Client: The target is a VapC family toxin from a type II toxin-antitoxin system of Thermoprotei, and the binder is a nanobody.

Target sequence: MKVIDASVLAAFIRKEPGWERLVVFVKLCTTIDLAVKEVLNTIWRDYSVRKTISIDQAVRLREILLSMIGINVLIEPEGKYISKGFEIALKTGTTVYDALYIALAAEKNLPLITLDEKQAKASEDVGVKAIIPSV

Starting nanobody: DVQLVESGGGLVQPGGSLRLSCAASESIFISDIMAWYRQGPGEQRELVAVIFTGGIALYADSVKGRFTISRDNAKNMVYLLMSNLRPEDTAVYYCNRNGEGPWGQGTQVTVSS

In silico complex, binder last:
């Protein structure tokens, strides 16, 4: 069991470069419900702003994401981690949004998996092991 | 450990079709992400397709529209139907569970005129 942030889940679902190596991390993981919103917004931007995918493709990516929820990806309510996340954000200089993933990992005593080097550093600065998958 | 045995590879002309099979030694669980990977000569192993619990699949861009992954959990089988094959599809193809080892021997697919 490990914590993932939205960067990992988005990269896998959207087939960003190196997505092939992420299967081992998304097969059984936990995250906060914010991650689902972040991934869906990224898919929406791919369709609405970047225009790199069709509406049918965007709907299919949503279906893949939702099919993983409750099976591969176990969702924790972000509200449980608000106070700790705020403290972590103040200590590390990250956003509250990013710090929520670190707060979950700290509370569960689990490593945080992220593709973001700044996120990984912030995690380590508060004693939460971080892993950046090789992509 | 689940043992995965790949079969169905062979030599085929460009534009041809093959159906790969993967037999699992143990039951495939609903939560298992089943996949096909391939490795060309001197290349790193790359993911070709994954299939999730609901039968929804995700494909590498290089094979989308040409390959179809499917799973039959009752028979402990995973399949890869390959059509409109191209020389760049030449590789050893590996079935996989959850992106983890151990890896089987694979099945060789060669696309050549």
């Amino acid at each position: 069991m490990k914590v993932i942030d939205a960067s990992v889940l988005a990269a896998f679902i959207r087939k960003e470069p190196g997505w092939e190596r992420l299967v081992v991390f998304v097969k059984l993981c936990t995250t906060i419900d914010l991650a689902v919103k972040e991934v869906l917004n990224t898919i929406w931007r791919d369709y609405s702003v970047r225009k790199t995918i069709s509406i049918d493709q965007a709907v299919r990516l949503r279906e893949i994401l939702l099919s993983m929820i409750g099976i591969n990806v176990l969702i924790e309510p972000e509200g449980k981690y608000i106070s700790k996340g705020f403290e972590i954000a103040l200590k590390t200089g990250t956003t509250v949004y990013d710090a929520l993933y670190i707060a979950l990992a700290a509370e569960k005593n689990l490593p945080l998996i992220t593709l973001d080097e700044k996120q990984a550093k912030a995690s380590e600065d508060v004693g939460v092991k971080a892993i950046i998958p090789s992509v | 450990d689940v043992q995965l045995v790949e079969s169905g590879g062979g030599l085929v002309q460009p534009g041809g079709s093959l159906r790969l099979s993967c037999a699992a030694s143990e039951s495939i669980f609903i939560s298992d992400i089943m996949a096909w990977y391939r490795q060309g000569p001197g290349e790193q192993r790359e993911l070709v397709a994954v299939i999730f619990t609901g039968g929804i699949a995700l494909y590498a861009d290089s094979v989308k529209g040409r390959f179809t992954i499917s799973r039959d959990n009752a028979k402990n089988m995973v399949y890869l139907l390959m059509s409109n094959l191209r020389p760049e599809d030449t590789a050893v193809y590996y079935c996989n569970r959850n992106g983890e080892g151990p890896w089987g021997q694979g099945t060789q697919v060669t696309v050549s005129s």

What is the site like?

Consultant: It is mostly helical, with adjoining loops, and mixes hydrophobic and charged side chains. Every structure and binding effect here is computed, not measured. Residues are numbered sequentially along each chain, without an antibody scheme.

Client: Each step is compared with the baseline, the best design so far. What does Ile33Tyr do in the nanobody's CDR1?

Consultant: Ile33 nestles among target Val23, Val26, Lys27 and Asn72. The mutation is predicted to weaken binding. No reliable pose emerges, though the larger ring may not fit there.

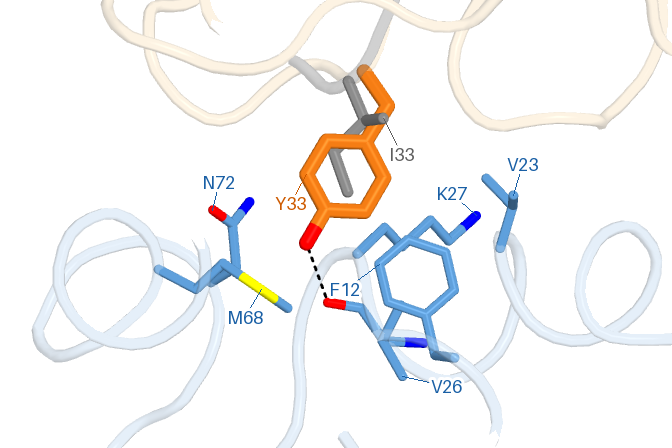
Ile33Tyr, with the old side chain gray, the new one orange, and target Phe12, Val23, Val26, Lys27, Met68 and Asn72 blue. Dashes in these pictures mark polar contacts in a single prediction; a bond that most other predictions lack is treated as absent in the text.

Client: And Ala57Arg in CDR2?

Consultant: Ala57 makes a backbone hydrogen bond to target Arg60. Computed binding goes down. The binder's placement is uncertain, so repulsion between the arginines is only a guess.

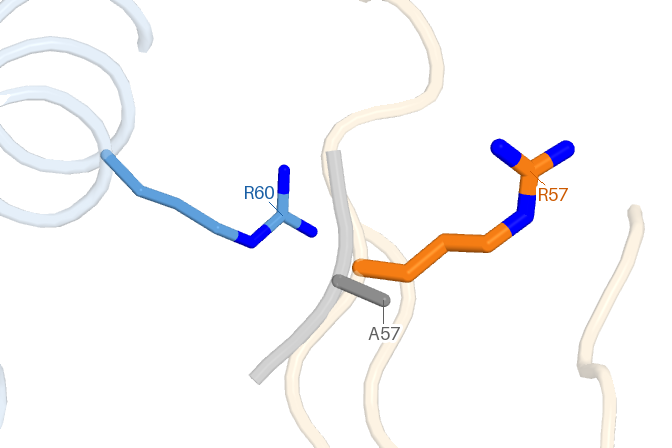
Ala57Arg beside target Arg60.

Client: What about Phe52Gln, in the same loop?

Consultant: Phe52 rests against target Phe12, Ile64 and Met68. This variant scores below the baseline. It yields no dependable pose, but a polar amide probably suits that oily patch less than a ring does.

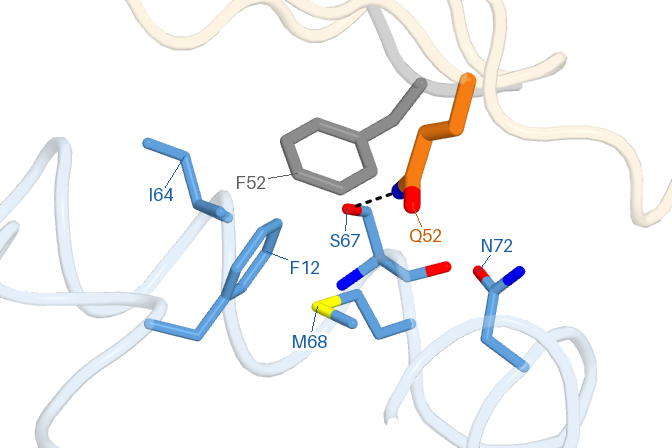
Phe52Gln with target Phe12, Ile64, Ser67, Met68 and Asn72.

Client: How does Glu100Asp fare in CDR3?

Consultant: Glu100 touches target Val24 and forms a salt bridge with Lys27. Predicted binding is about the same, and glutamate stays. Aspartate keeps the bridge without the Val24 contact, suggesting that charge matters more than length.

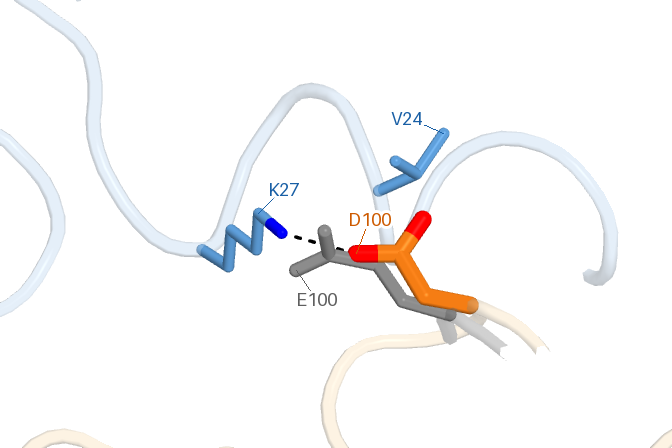
Glu100Asp near target Val24 and Lys27.

Client: And nearby Asn98Arg?

Consultant: Asn98 lies against target Lys27. Arginine is expected to hurt, so the starting design remains the baseline. The complex cannot be modelled confidently; a long, positive side chain may sit poorly beside lysine.

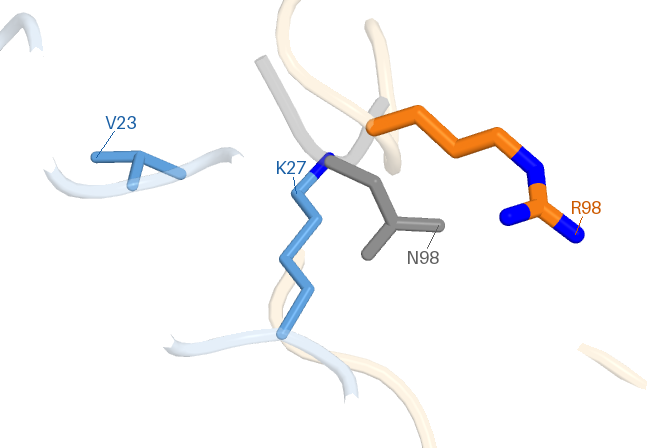
Asn98Arg with target Val23 and Lys27.

Client: What happens with Phe29Ser in CDR1?

Consultant: Phe29 has no consistent contact with the target. The mutation is predicted to improve binding and joins the baseline. Serine has none either, so contacts don't explain the gain.

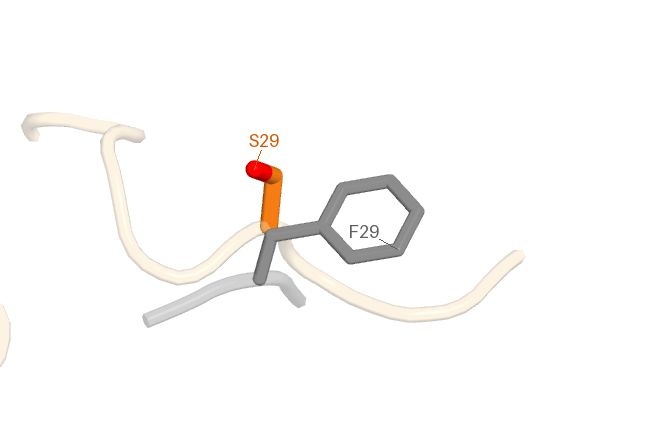
Phe29Ser, with no target residue close enough to draw.

Client: And Thr53Gly in CDR2?

Consultant: Thr53 touches target Ile71 in the starting design but has no stable partner in the current baseline. Computed binding goes up sharply, and the mutation is kept. Glycine makes no steady contact itself, but the binder's framework Tyr37 now leans on target Glu20 and hydrogen-bonds to its backbone. Perhaps a more flexible loop lets the nanobody settle differently.

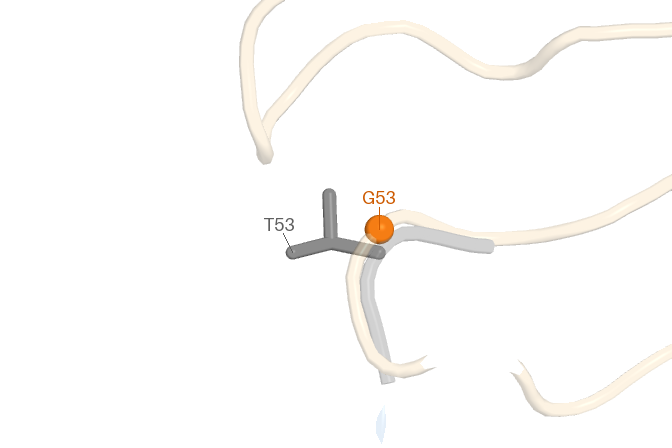
Thr53Gly, with no target residue within drawing range.

Client: What does Asn98Asp do?

Consultant: Asn98 still meets target Lys27. The variant scores far below the baseline. Aspartate touches Lys27 without forming a salt bridge. Binder Ile30 reaches target Ile71, but binder Tyr37 loses target Glu20 and binder Ile33 loses target Val23. With arginine also unfavorable, this position seems to prefer a neutral side chain.

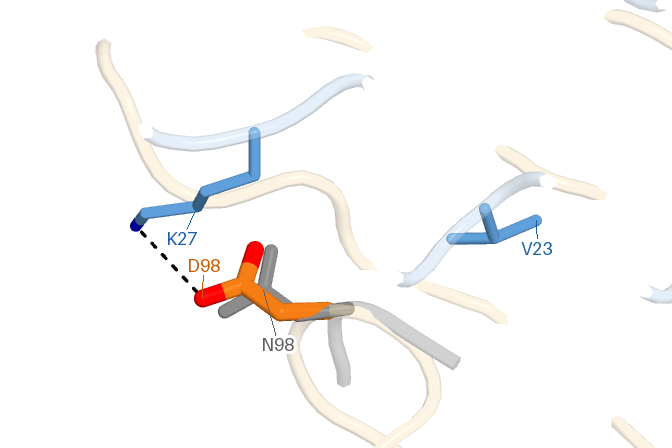
Asn98Asp with target Val23 and Lys27.

Client: How about Phe52Trp + Leu58Met, both in CDR2?

Consultant: Phe52 covers target Phe12, Ile64 and Met68, while Leu58 contacts target Phe12, Lys15, Trp19 and Ile64. The pair is predicted to impair binding severely. Tryptophan keeps the same partners, and methionine loses Phe12. Binder Val50 gains target Trp19, while Tyr37 lets go of target Glu20. The reshaped side chains may shift the binder, but neither can be blamed alone.

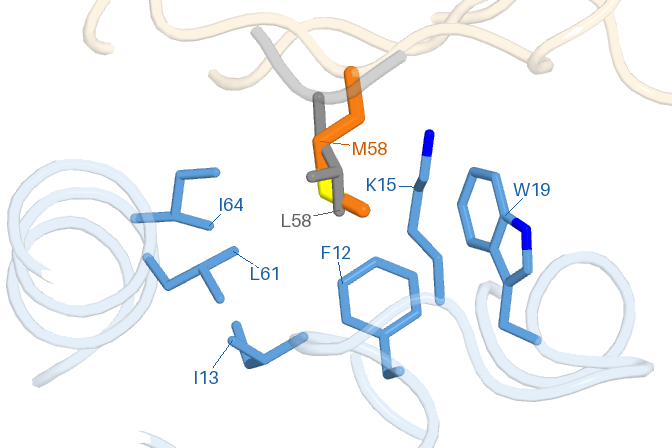
Leu58Met among target Phe12, Ile13, Lys15, Trp19, Leu61 and Ile64.

Client: And Ser31Phe + Ile56Leu, in CDR1 and CDR2?

Consultant: Ser31 makes a backbone hydrogen bond to target Asn72, and Ile56 sits against target Glu63 and Ile64. Together the mutations are predicted to strengthen binding, and both carry forward. Phe31 keeps the bond and adds target Ile71, while Leu56 retains both partners. Binder Leu58 trades target Phe12 for Ile13, and Ala57 loses its bond to target Arg60. Better hydrophobic fit is plausible, though this step cannot separate the mutations.

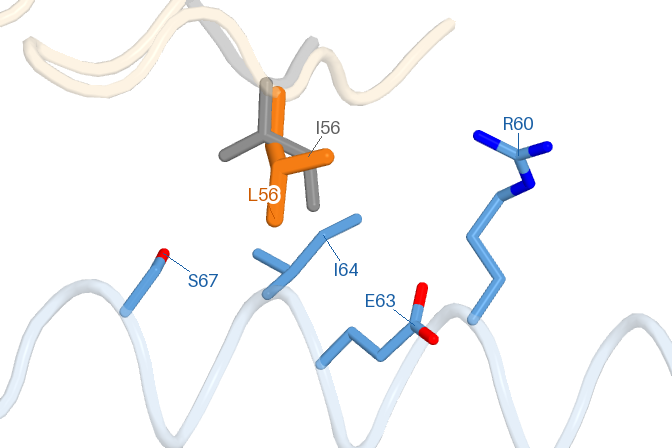
Ile56Leu with target Arg60, Glu63, Ile64 and Ser67.

Client: What comes of Ile33Val?

Consultant: Ile33 still contacts target Val23, Val26, Lys27 and Asn72. Computed binding goes down steeply. Valine reaches only Val23 and Lys27, and binder Tyr37 and Glu100 lose some packing too. Since tyrosine also fares poorly, the spot appears to need isoleucine's size and shape.

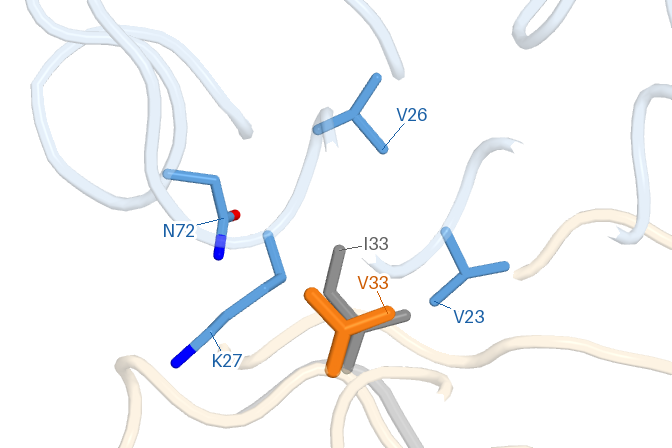
Ile33Val among target Val23, Val26, Lys27 and Asn72.

Client: And Phe31Ser + Leu56Ala?

Consultant: Phe31 touches target Ile71 and bonds through its backbone to Asn72; Leu56 lies on target Glu63 and Ile64. The combination scores below the baseline. Serine keeps the backbone bond and swaps the Ile71 contact for a hydrogen bond to target Lys27. Alanine only grazes target Ile64 and Ser67. Lost packing probably outweighs the new bond.

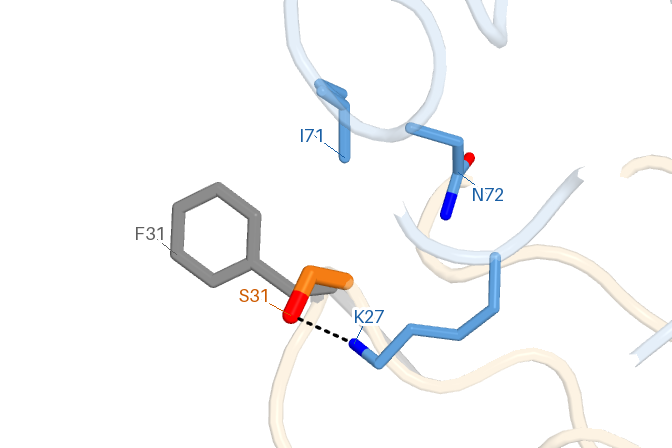
Phe31Ser with target Lys27, Ile71 and Asn72.

Client: What about Gly99Met in CDR3?

Consultant: Gly99 just brushes target Val23 and Val24. Methionine is expected to hurt greatly. It reaches target Trp19, Glu20 and Val23, but binder Ile33 loses target Val26 and Asn72, and Tyr37 loses its hydrogen bond to target Glu20. The added bulk seems to displace existing contacts.

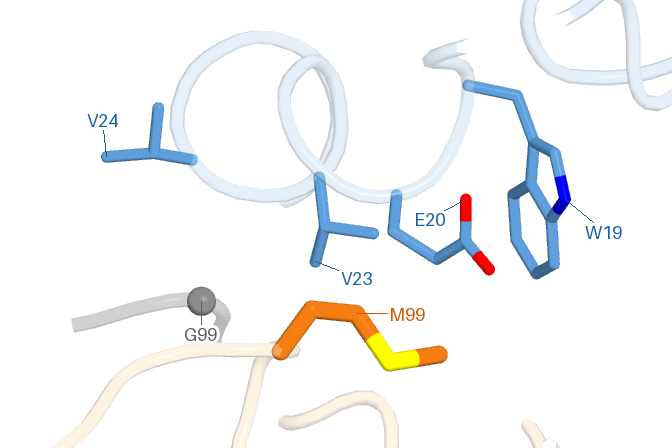
Gly99Met with target Trp19, Glu20, Val23 and Val24.

Client: How does Leu58Val compare?

Consultant: Leu58 now spans target Ile13, Lys15, Trp19 and Ile64. Valine is predicted to weaken binding substantially. There is no trustworthy pose to inspect, but a shorter side chain may fail to bridge those residues.

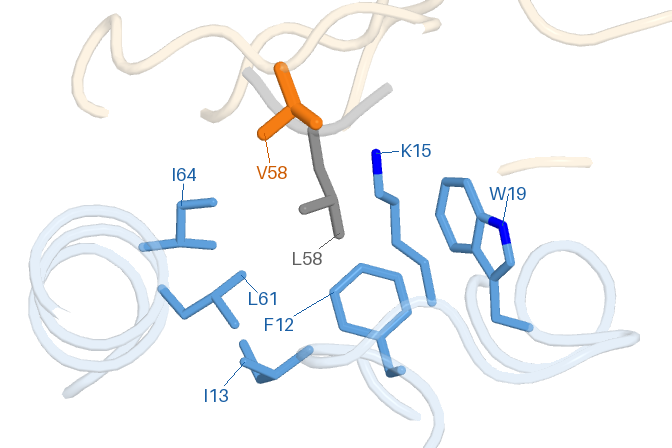
Leu58Val among target Phe12, Ile13, Lys15, Trp19, Leu61 and Ile64.

Client: And Phe31Ala?

Consultant: Phe31 has its contact with target Ile71 and its backbone bond to Asn72. Computed binding is essentially unchanged, so phenylalanine stays. Alanine keeps only the bond, making the ring look dispensable. That hints that position 56 matters more in the paired steps involving it, although it is never changed alone.

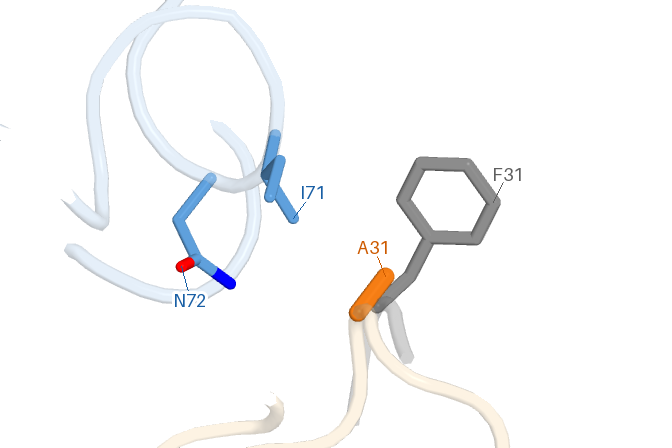
Phe31Ala beside target Ile71 and Asn72.

Client: Which design is best overall?

Consultant: The one carrying Phe29Ser + Ser31Phe + Thr53Gly + Ile56Leu. It scores far above the start, and its interface is predicted with confidence.

Final nanobody: DVQLVESGGGLVQPGGSLRLSCAASESISIFDIMAWYRQGPGEQRELVAVIFGGGLALYADSVKGRFTISRDNAKNMVYLLMSNLRPEDTAVYYCNRNGEGPWGQGTQVTVSS

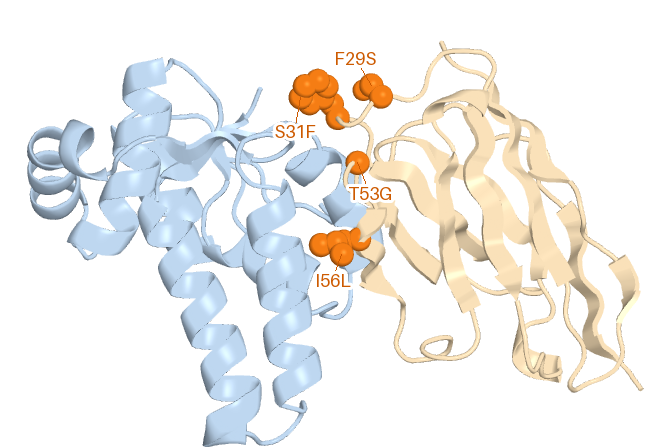
The whole final complex, with the target pale blue, the binder pale orange, and side chains that differ from the start as orange spheres.

Client: So what does this target want from a binder?

Consultant: The predictions favor closely fitted hydrophobic side chains: isoleucine at 33 against target Val23 and Val26, phenylalanine at 52 over target Phe12, Ile64 and Met68, and leucines at 56 and 58 around target Ile64. They also favor serine at 29 and especially glycine at 53, apparently through indirect effects.

Around that core, binder Tyr37 and Leu47 meet target Glu20, backbone bonds from positions 31 and 59 reach target Asn72 and Lys15, and binder Asp61 and Glu100 form salt bridges with target Lys15 and Lys27. Either acid serves at 100, and phenylalanine or alanine at 31.

The predictions argue against charge at 98, bulk at 99, arginine at 57, a polar replacement at 52, a shorter side chain at 58, and resizing 33 in either direction.